Interviewer: The target is cyanophycinase from the Microgenomates group, possibly just one domain of it: MNADIIIGESSGAMIVGEFRPTYQNNKTIVTKGLGILKDTIIEAHYTQRDNHQALRDEMKMSGVEYGIGIDNNTGIIIDTKTYPKKYDVVGSGLVELIKKS

The starting design is an 86-residue minibinder: MEEVEKVAEELGLKVVDAVRVGDIIVVQFENGKFVVLVSEKGEKKDKIILLSNPEDSGSEINIKKENNFLIIEFGGKDKIKIKIID

Backbone model:
Amino acid sequence: MNADIIIGESSGAMIVGEFRPTYQNNKTIVTKGLGILKDTIIEAHYTQRDNHQALRDEMKMSGVEYGIGIDNNTGIIIDTKTYPKKYDVVGSGLVELIKKS
Amino acid sequence: MEEVEKVAEELGLKVVDAVRVGDIIVVQFENGKFVVLVSEKGEKKDKIILLSNPEDSGSEINIKKENNFLIIEFGGKDKIKIKIID
Repeated sequence: MNADIIIGESSGAMIVGEFRPTYQNNKTIVTKGLGILKDTIIEAHYTQRDNHQALRDEMKMSGVEYGIGIDNNTGIIIDTKTYPKKYDVVGSGLVELIKKS
Repeated sequence: MEEVEKVAEELGLKVVDAVRVGDIIVVQFENGKFVVLVSEKGEKKDKIILLSNPEDSGSEINIKKENNFLIIEFGGKDKIKIKIID
């Protein structure tokens, strides 16, 4: 995949990471994503679904260094050369970038 | 393209449409969510834009290329304007 710009929305945002949350048999597991944003897992509808602890759990399950929670009506703009040190947030909600502790 | 479809199938996301307009490929899933792939000629830029919209916002998405900008419009209200070339 040789794209210079990748835009993912909701489920399409979550597949951009190295792993993604997947709902299976009434529980959340992590499965492989596209791997475009390395060492990262992404949760959409972050506040609206109360996914703050879920994101942390998913980071533990996958072993990634970073987690990104994205509120509805919100986006994050990343240049892979400066991620995770720099990024822009657009829209009306919050983005939380979490580093593994 | 095949990589996106493979991952989508593994995640239970059914691809219902894929449209190419010049250097832009839009892959739409059954739930109305999408991934857009843009290849800019010249300087290599690895820009990633991740969005979250309400689940019931529908699948109405309009994508236009105007001059040096990609404009993504959701439900006729919100726009994201992305500069795609230098």

Where do they meet?

Designer: The binder's fourth strand, K47 to S52, lies between two target strands, making backbone hydrogen bonds with D4 to S10 on one side and N73 to I78 on the other. Much of the surrounding surface is hydrophobic. All structures and binding effects here are computed, not measured.

Interviewer: Swaps always name binder residues, and the parent is the best design so far. V7 rests on the target's G33 and L34, while L50 sits among its A13, V16, I42, I70 and I76. Does binding survive V7L/L50R intact?

Designer: No, predicted binding weakens greatly, with no reliable pose. Burying arginine's charge in that hydrophobic pocket is the likely problem, though V7L may contribute.

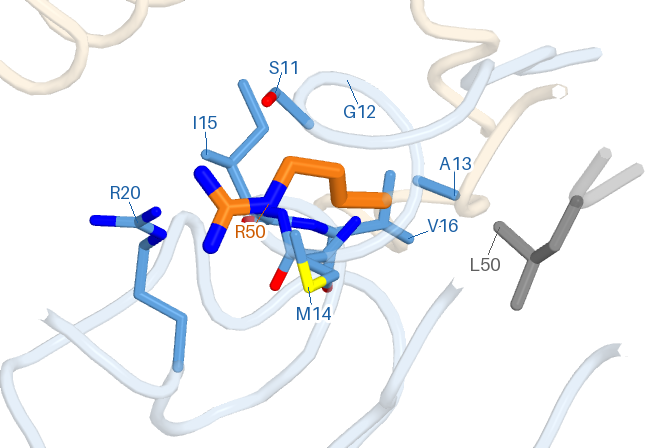
L50R on the parent's pose near the target's A13, I15 and V16, with the old side chain gray, the new one orange and target residues blue. Each close-up shows one of several predicted models, with close polar atoms joined by dashes; the text counts only contacts that most of the models share.

Interviewer: I49 lies against the target's I7 and I77, next to L50 in its pocket. What happens with I49Y/L50F?

Designer: Predicted binding drops sharply, and the placement is uncertain. Two aromatic rings may be too bulky here.

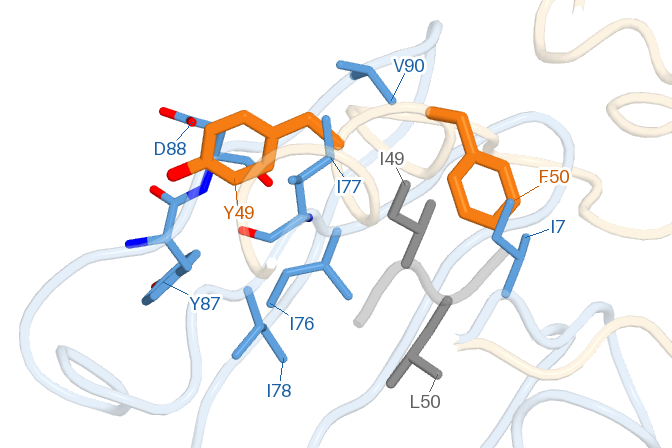
I49Y/L50F on the parent's pose, near the target's I7, I76 and I77.

Interviewer: At those same two packed positions, might I49V/L50Y be expected to bind more poorly?

Designer: Yes, much poorer binding is expected, again without a dependable pose. Shrinking 49 does not make up for tyrosine at 50, and either swap could spoil the fit.

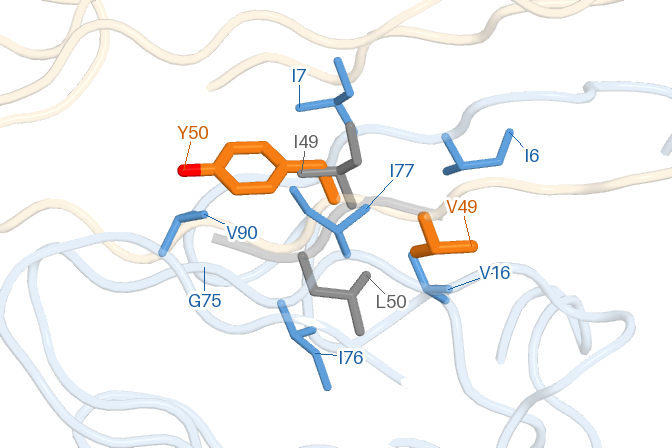
I49V/L50Y near the target's I7, V16, I76 and I77.

Interviewer: F29 touches the target's I15. K47 pairs with its D4 and I6 through the backbone and leans on I5 and I77. Does F29N/K47Y improve recognition?

Designer: No, predicted recognition is about the same, so the parent stays. N29 lets go of the target, while Y47 keeps the pairing and rests on I5 and D79. The backbone may be what counts at 47.

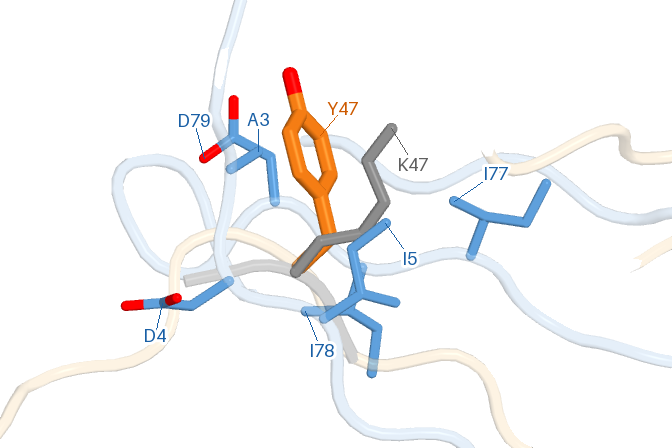
K47Y near the target's D4, I5, I77 and D79.

Interviewer: K44 grazes the target's D4 and K81, and I49 contacts I7 and I77. Following K44Q/I49M, how does the candidate compare?

Designer: It is predicted to bind worse, with no trustworthy pose. Flexible methionine may brace the strand less well than isoleucine, though a charge is lost too.

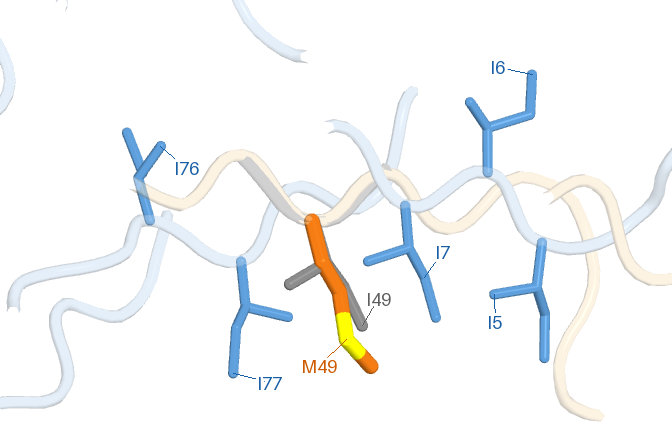
I49M near the target's I5, I7 and I77.

Interviewer: The binder's L70 only brushes the target's I7, where I49 packs. Does binding survive I49Q/L70F?

Designer: No, it weakens in the prediction, and the pose is unresolved. Polar glutamine probably suits the target's isoleucines poorly, but L70F could share the blame.

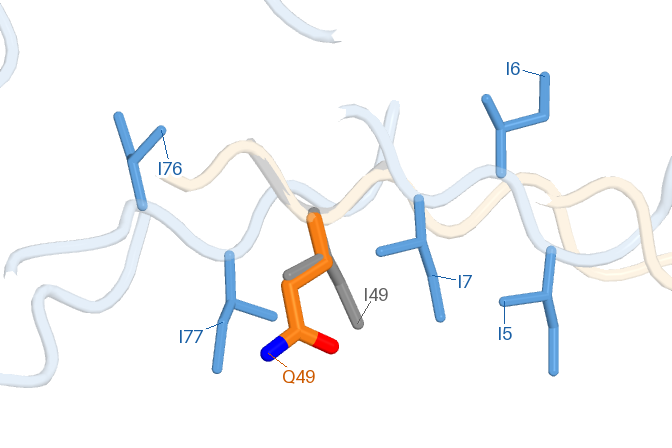
I49Q near the target's I5, I7 and I77.

Interviewer: F34 packs and pairs with the target's E9, and I84 just reaches I5. Suppose we introduce F34N/I84V?

Designer: Predicted binding stays put, and we keep the parent. N34 merely skims E9 and G12, and V84 has no stable contact, so both positions seem peripheral in this pose.

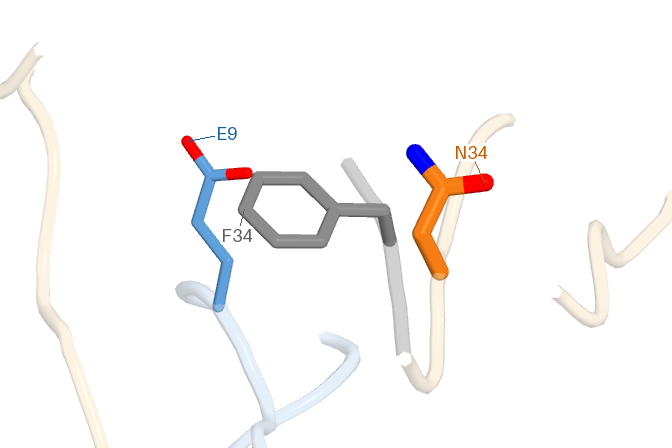
F34N beside the target's E9.

Interviewer: V38 pairs with the target's D4 and I5, and K47 with D4 and I6. Might V38I/K47R bind more poorly?

Designer: No, binding should be similar, and the parent stands. I38 only grazes A3 and I5, while R47 preserves the backbone bonds, further suggesting that 47 is tolerant.

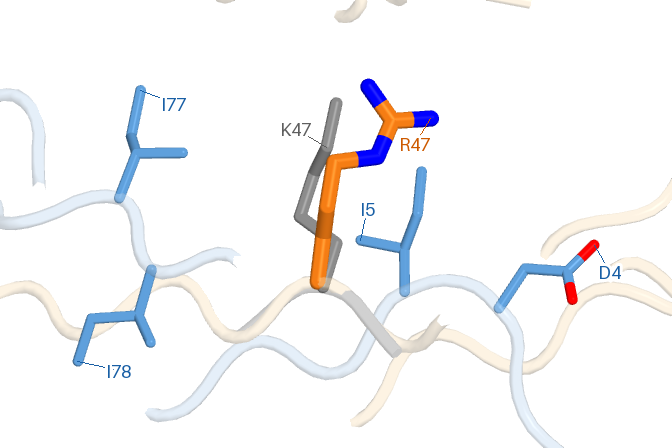
K47R near the target's D4, I5 and I77.

Interviewer: L51 touches the target's I7 and E9 and pairs with G8 and S10. N62 has no lasting contact. Does L51I/N62F improve recognition?

Designer: Yes, predicted recognition improves, and this becomes the parent. I51 keeps the pairing and the E9 contact, F62 stays clear of the target, and the binder's I61 and F74 now reach E9 and N73 respectively. Both new residues favor strands, which may help, but neither can be credited alone.

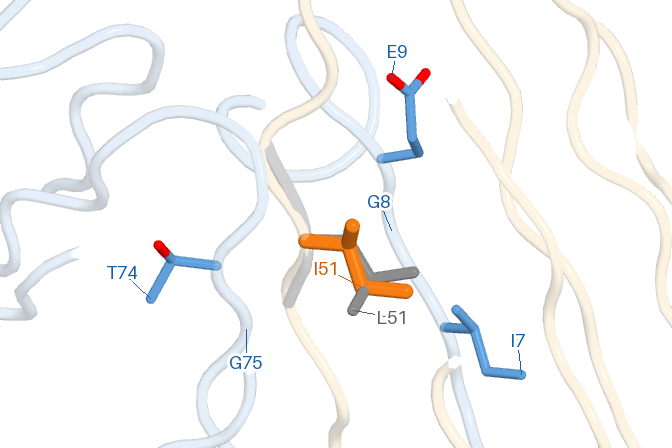
L51I near the target's I7, G8 and E9.

Interviewer: E43 lightly touches the target's D4, and I49 now packs against I7. How does E43D/I49L compare with the parent?

Designer: It is predicted to bind worse. D43 skims N2 and D4, and L49 retains isoleucine's contacts, so the contacts explain little. Leucine's weaker strand preference might matter.

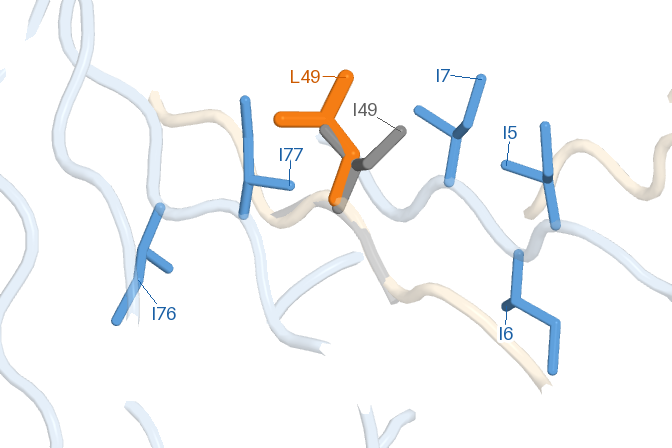
I49L near the target's I5, I7 and I77.

Interviewer: E60 makes no consistent contact, and the binder's I80 rests on the target's V90. Does binding survive E60L/I80P?

Designer: Yes, and predicted binding improves greatly, giving a new parent. The pose shifts: L60 lies loosely by the target's I6, I7, I15, V16 and L34, P80 leaves V90, and the binder's D17 and V19 reach V90 and I77 respectively. Removing a charge may let the fifth strand approach that hydrophobic patch, though the proline could also drive the change.

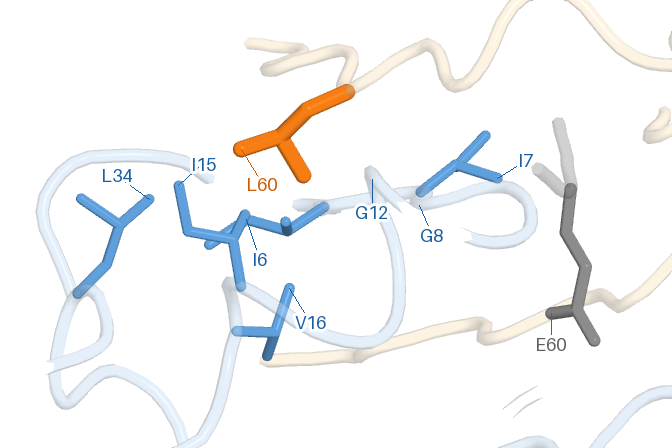
E60L near the target's I6, I7, I15, V16 and L34, with the old binder laid onto the new pose.

Interviewer: K47 now forms a salt bridge with the target's D79 besides its backbone pairing, and P54 touches N72. What happens with K47V/P54K?

Designer: Predicted binding increases, and both swaps carry forward. V47 keeps the pairing, the binder's K44 takes over the salt bridge, and K54 hovers near H45, R49, N72 and N73. Valine may steady the strand, or losing proline may relax the loop, where N53 gains a hydrogen bond to the target's S10.

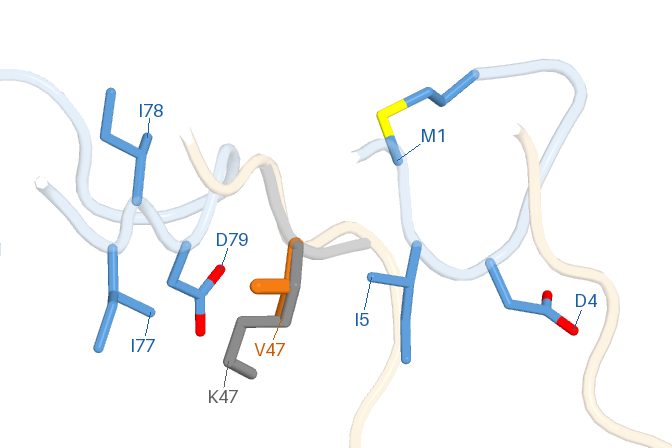
K47V near the target's D4, I5, I77 and D79.

Interviewer: A18 grazes the target's V90, and D46 makes backbone bonds with D4 and T80. Might A18V/D46G bind more poorly?

Designer: Yes, far poorer binding is expected. V18 loses touch, G46 pairs with the target's D4 and I6 as V47 did, and V47 moves to I78. The strand appears to slip by one residue.

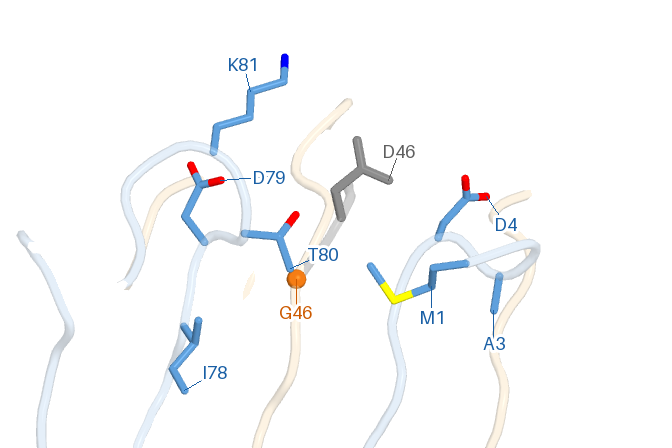
D46G near the target's D4, D79 and T80.

Interviewer: With D46 holding the target's D4 and T80, and the binder's G76 off the interface, does D46N/G76E improve recognition?

Designer: No, predicted recognition worsens greatly. E76 stays off the target, while N46 pairs with D4 and I6 and the salt bridge to D79 disappears. Even asparagine accompanies the slip, hinting that aspartate helps set the alignment.

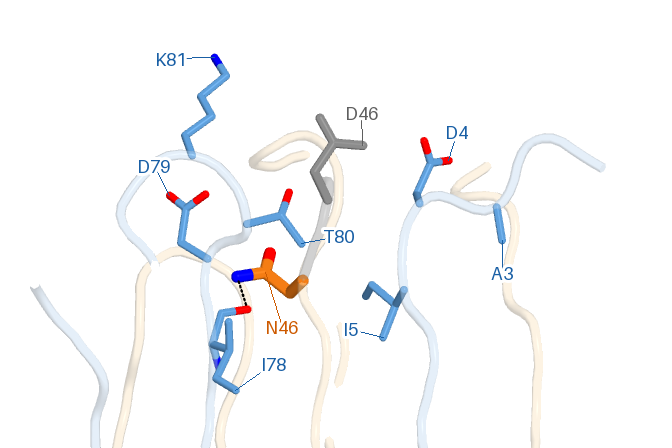
D46N near the target's D4, I78 and T80.

Interviewer: D17 touches the target's V90 and hydrogen-bonds to the G91 backbone, while D46 spans D4 and T80. How does D17L/D46Y compare?

Designer: It is predicted to bind much worse, in a shifted pose. L17 keeps the packing without the hydrogen bond, and Y46 pairs with D4 and I6 while lying on I5 and I77. The strand seems displaced again.

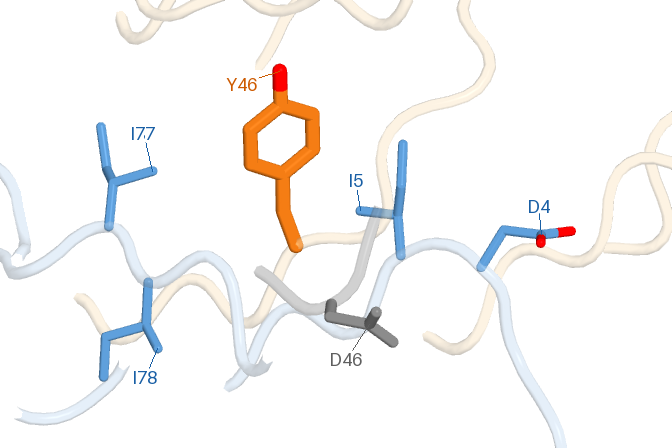
D46Y near the target's D4, I5 and I77, with the old binder laid onto the new pose.

Interviewer: K64 brushes the target's N2 and D4, and G76 has no regular contact. Does binding survive K64R/G76E?

Designer: No, predicted binding weakens. R64 remains marginal and E76 stays away, though the binder's I49 loses I77 and N53 loses a bond to S10. The cause is unclear; the loop may need glycine's flexibility.

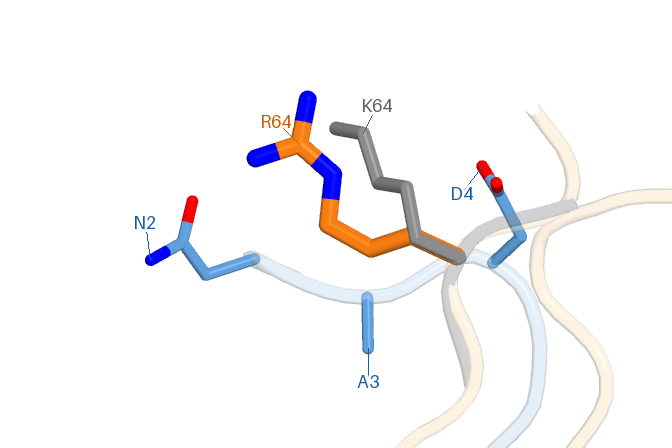
K64R near the target's N2, A3 and D4.

Interviewer: I61 pairs with the target's I7, and D46 with D4 and T80. Suppose we introduce D46Y/I61F?

Designer: Predicted binding falls steeply. F61 keeps its pairing, but Y46 again takes V47's partners. That recurring slip points toward position 46, although it never changes alone.

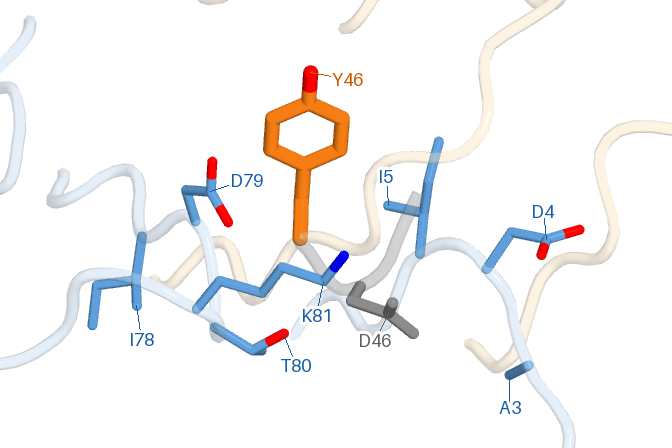
D46Y near the target's D4, I78 and T80.

Interviewer: F62 now nestles against the target's A3, I6 and I36, and K65 contacts D4. Might F62L/K65Q bind more poorly?

Designer: Yes, much poorer binding is expected. Q65 bonds to the A3 and D4 backbone, but L62 moves to I5 and I7 and pairs with I76 and I78. The binder's N53 also loses its hold on E9, S10 and H45. Phenylalanine may help keep the fifth strand in place.

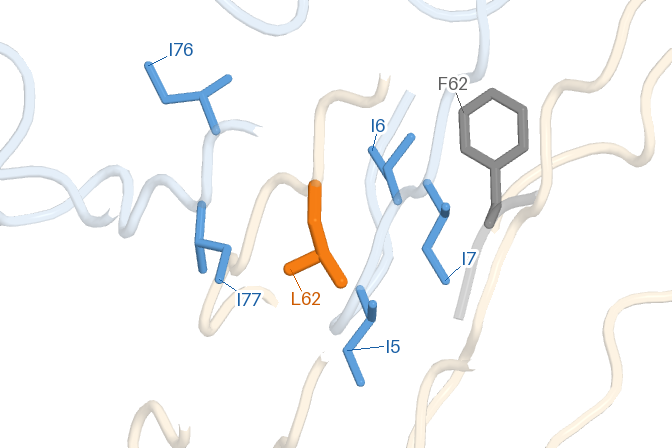
F62L near the target's I5, I7, I76 and I77, with the old binder laid onto the new pose.

Interviewer: L50 fills its hydrophobic pocket, and I61 pairs with the target's I7. Does L50Y/I61T improve recognition?

Designer: No, predicted recognition worsens and the pose shifts. T61 keeps its pairing, but Y50 leaves the pocket for N73, T74 and G75 and takes I51's backbone partners. The ring is probably too large to fit.

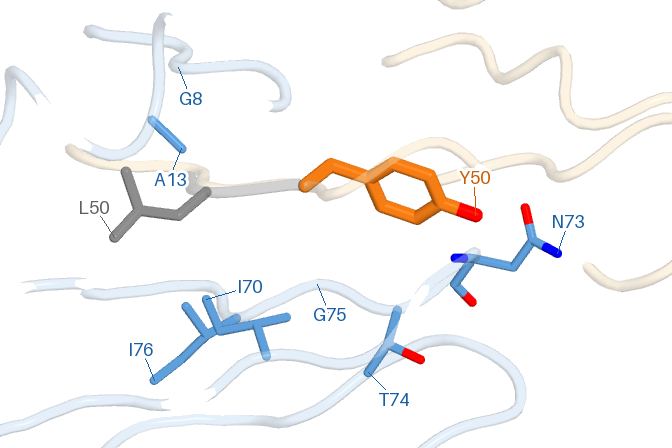
L50Y near the target's G8, N73, T74 and G75.

Interviewer: Which design comes out best overall?

Designer: The one carrying K47V/L51I/P54K/E60L/N62F/I80P, with a confidently modelled interface and far better predicted binding than the start: MEEVEKVAEELGLKVVDAVRVGDIIVVQFENGKFVVLVSEKGEKKDVIILISNKEDSGSLIFIKKENNFLIIEFGGKDKPKIKIID

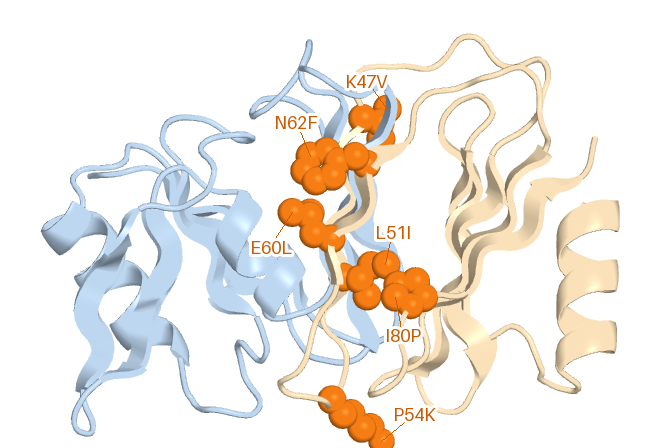
The final complex, with the target pale blue, the binder pale orange and side chains that differ from the start as orange spheres.

Interviewer: So what does this target want from a binder?

Designer: The predictions favor a well-aligned strand, binder residues 46 to 52, bonded to target strands on both sides. They favor aspartate at 46, isoleucine at 49 against the target's I7 and I77, and leucine at 50 in the pocket around A13, V16, I42, I70 and I76. Position 47 accepts varied side chains while its backbone pairs, and isoleucine suits 51.

They also favor a second strand along the target's D4 to E9, with leucine at 60 and phenylalanine at 62, and polar contacts at the edges, such as the binder's K44 with D79 and N53 with S10. Swaps always come in pairs here, so these individual preferences are inferences. On that evidence, avoid charge or aromatic bulk at 50, replacing I49 or D46, and changes that slide the strands out of alignment.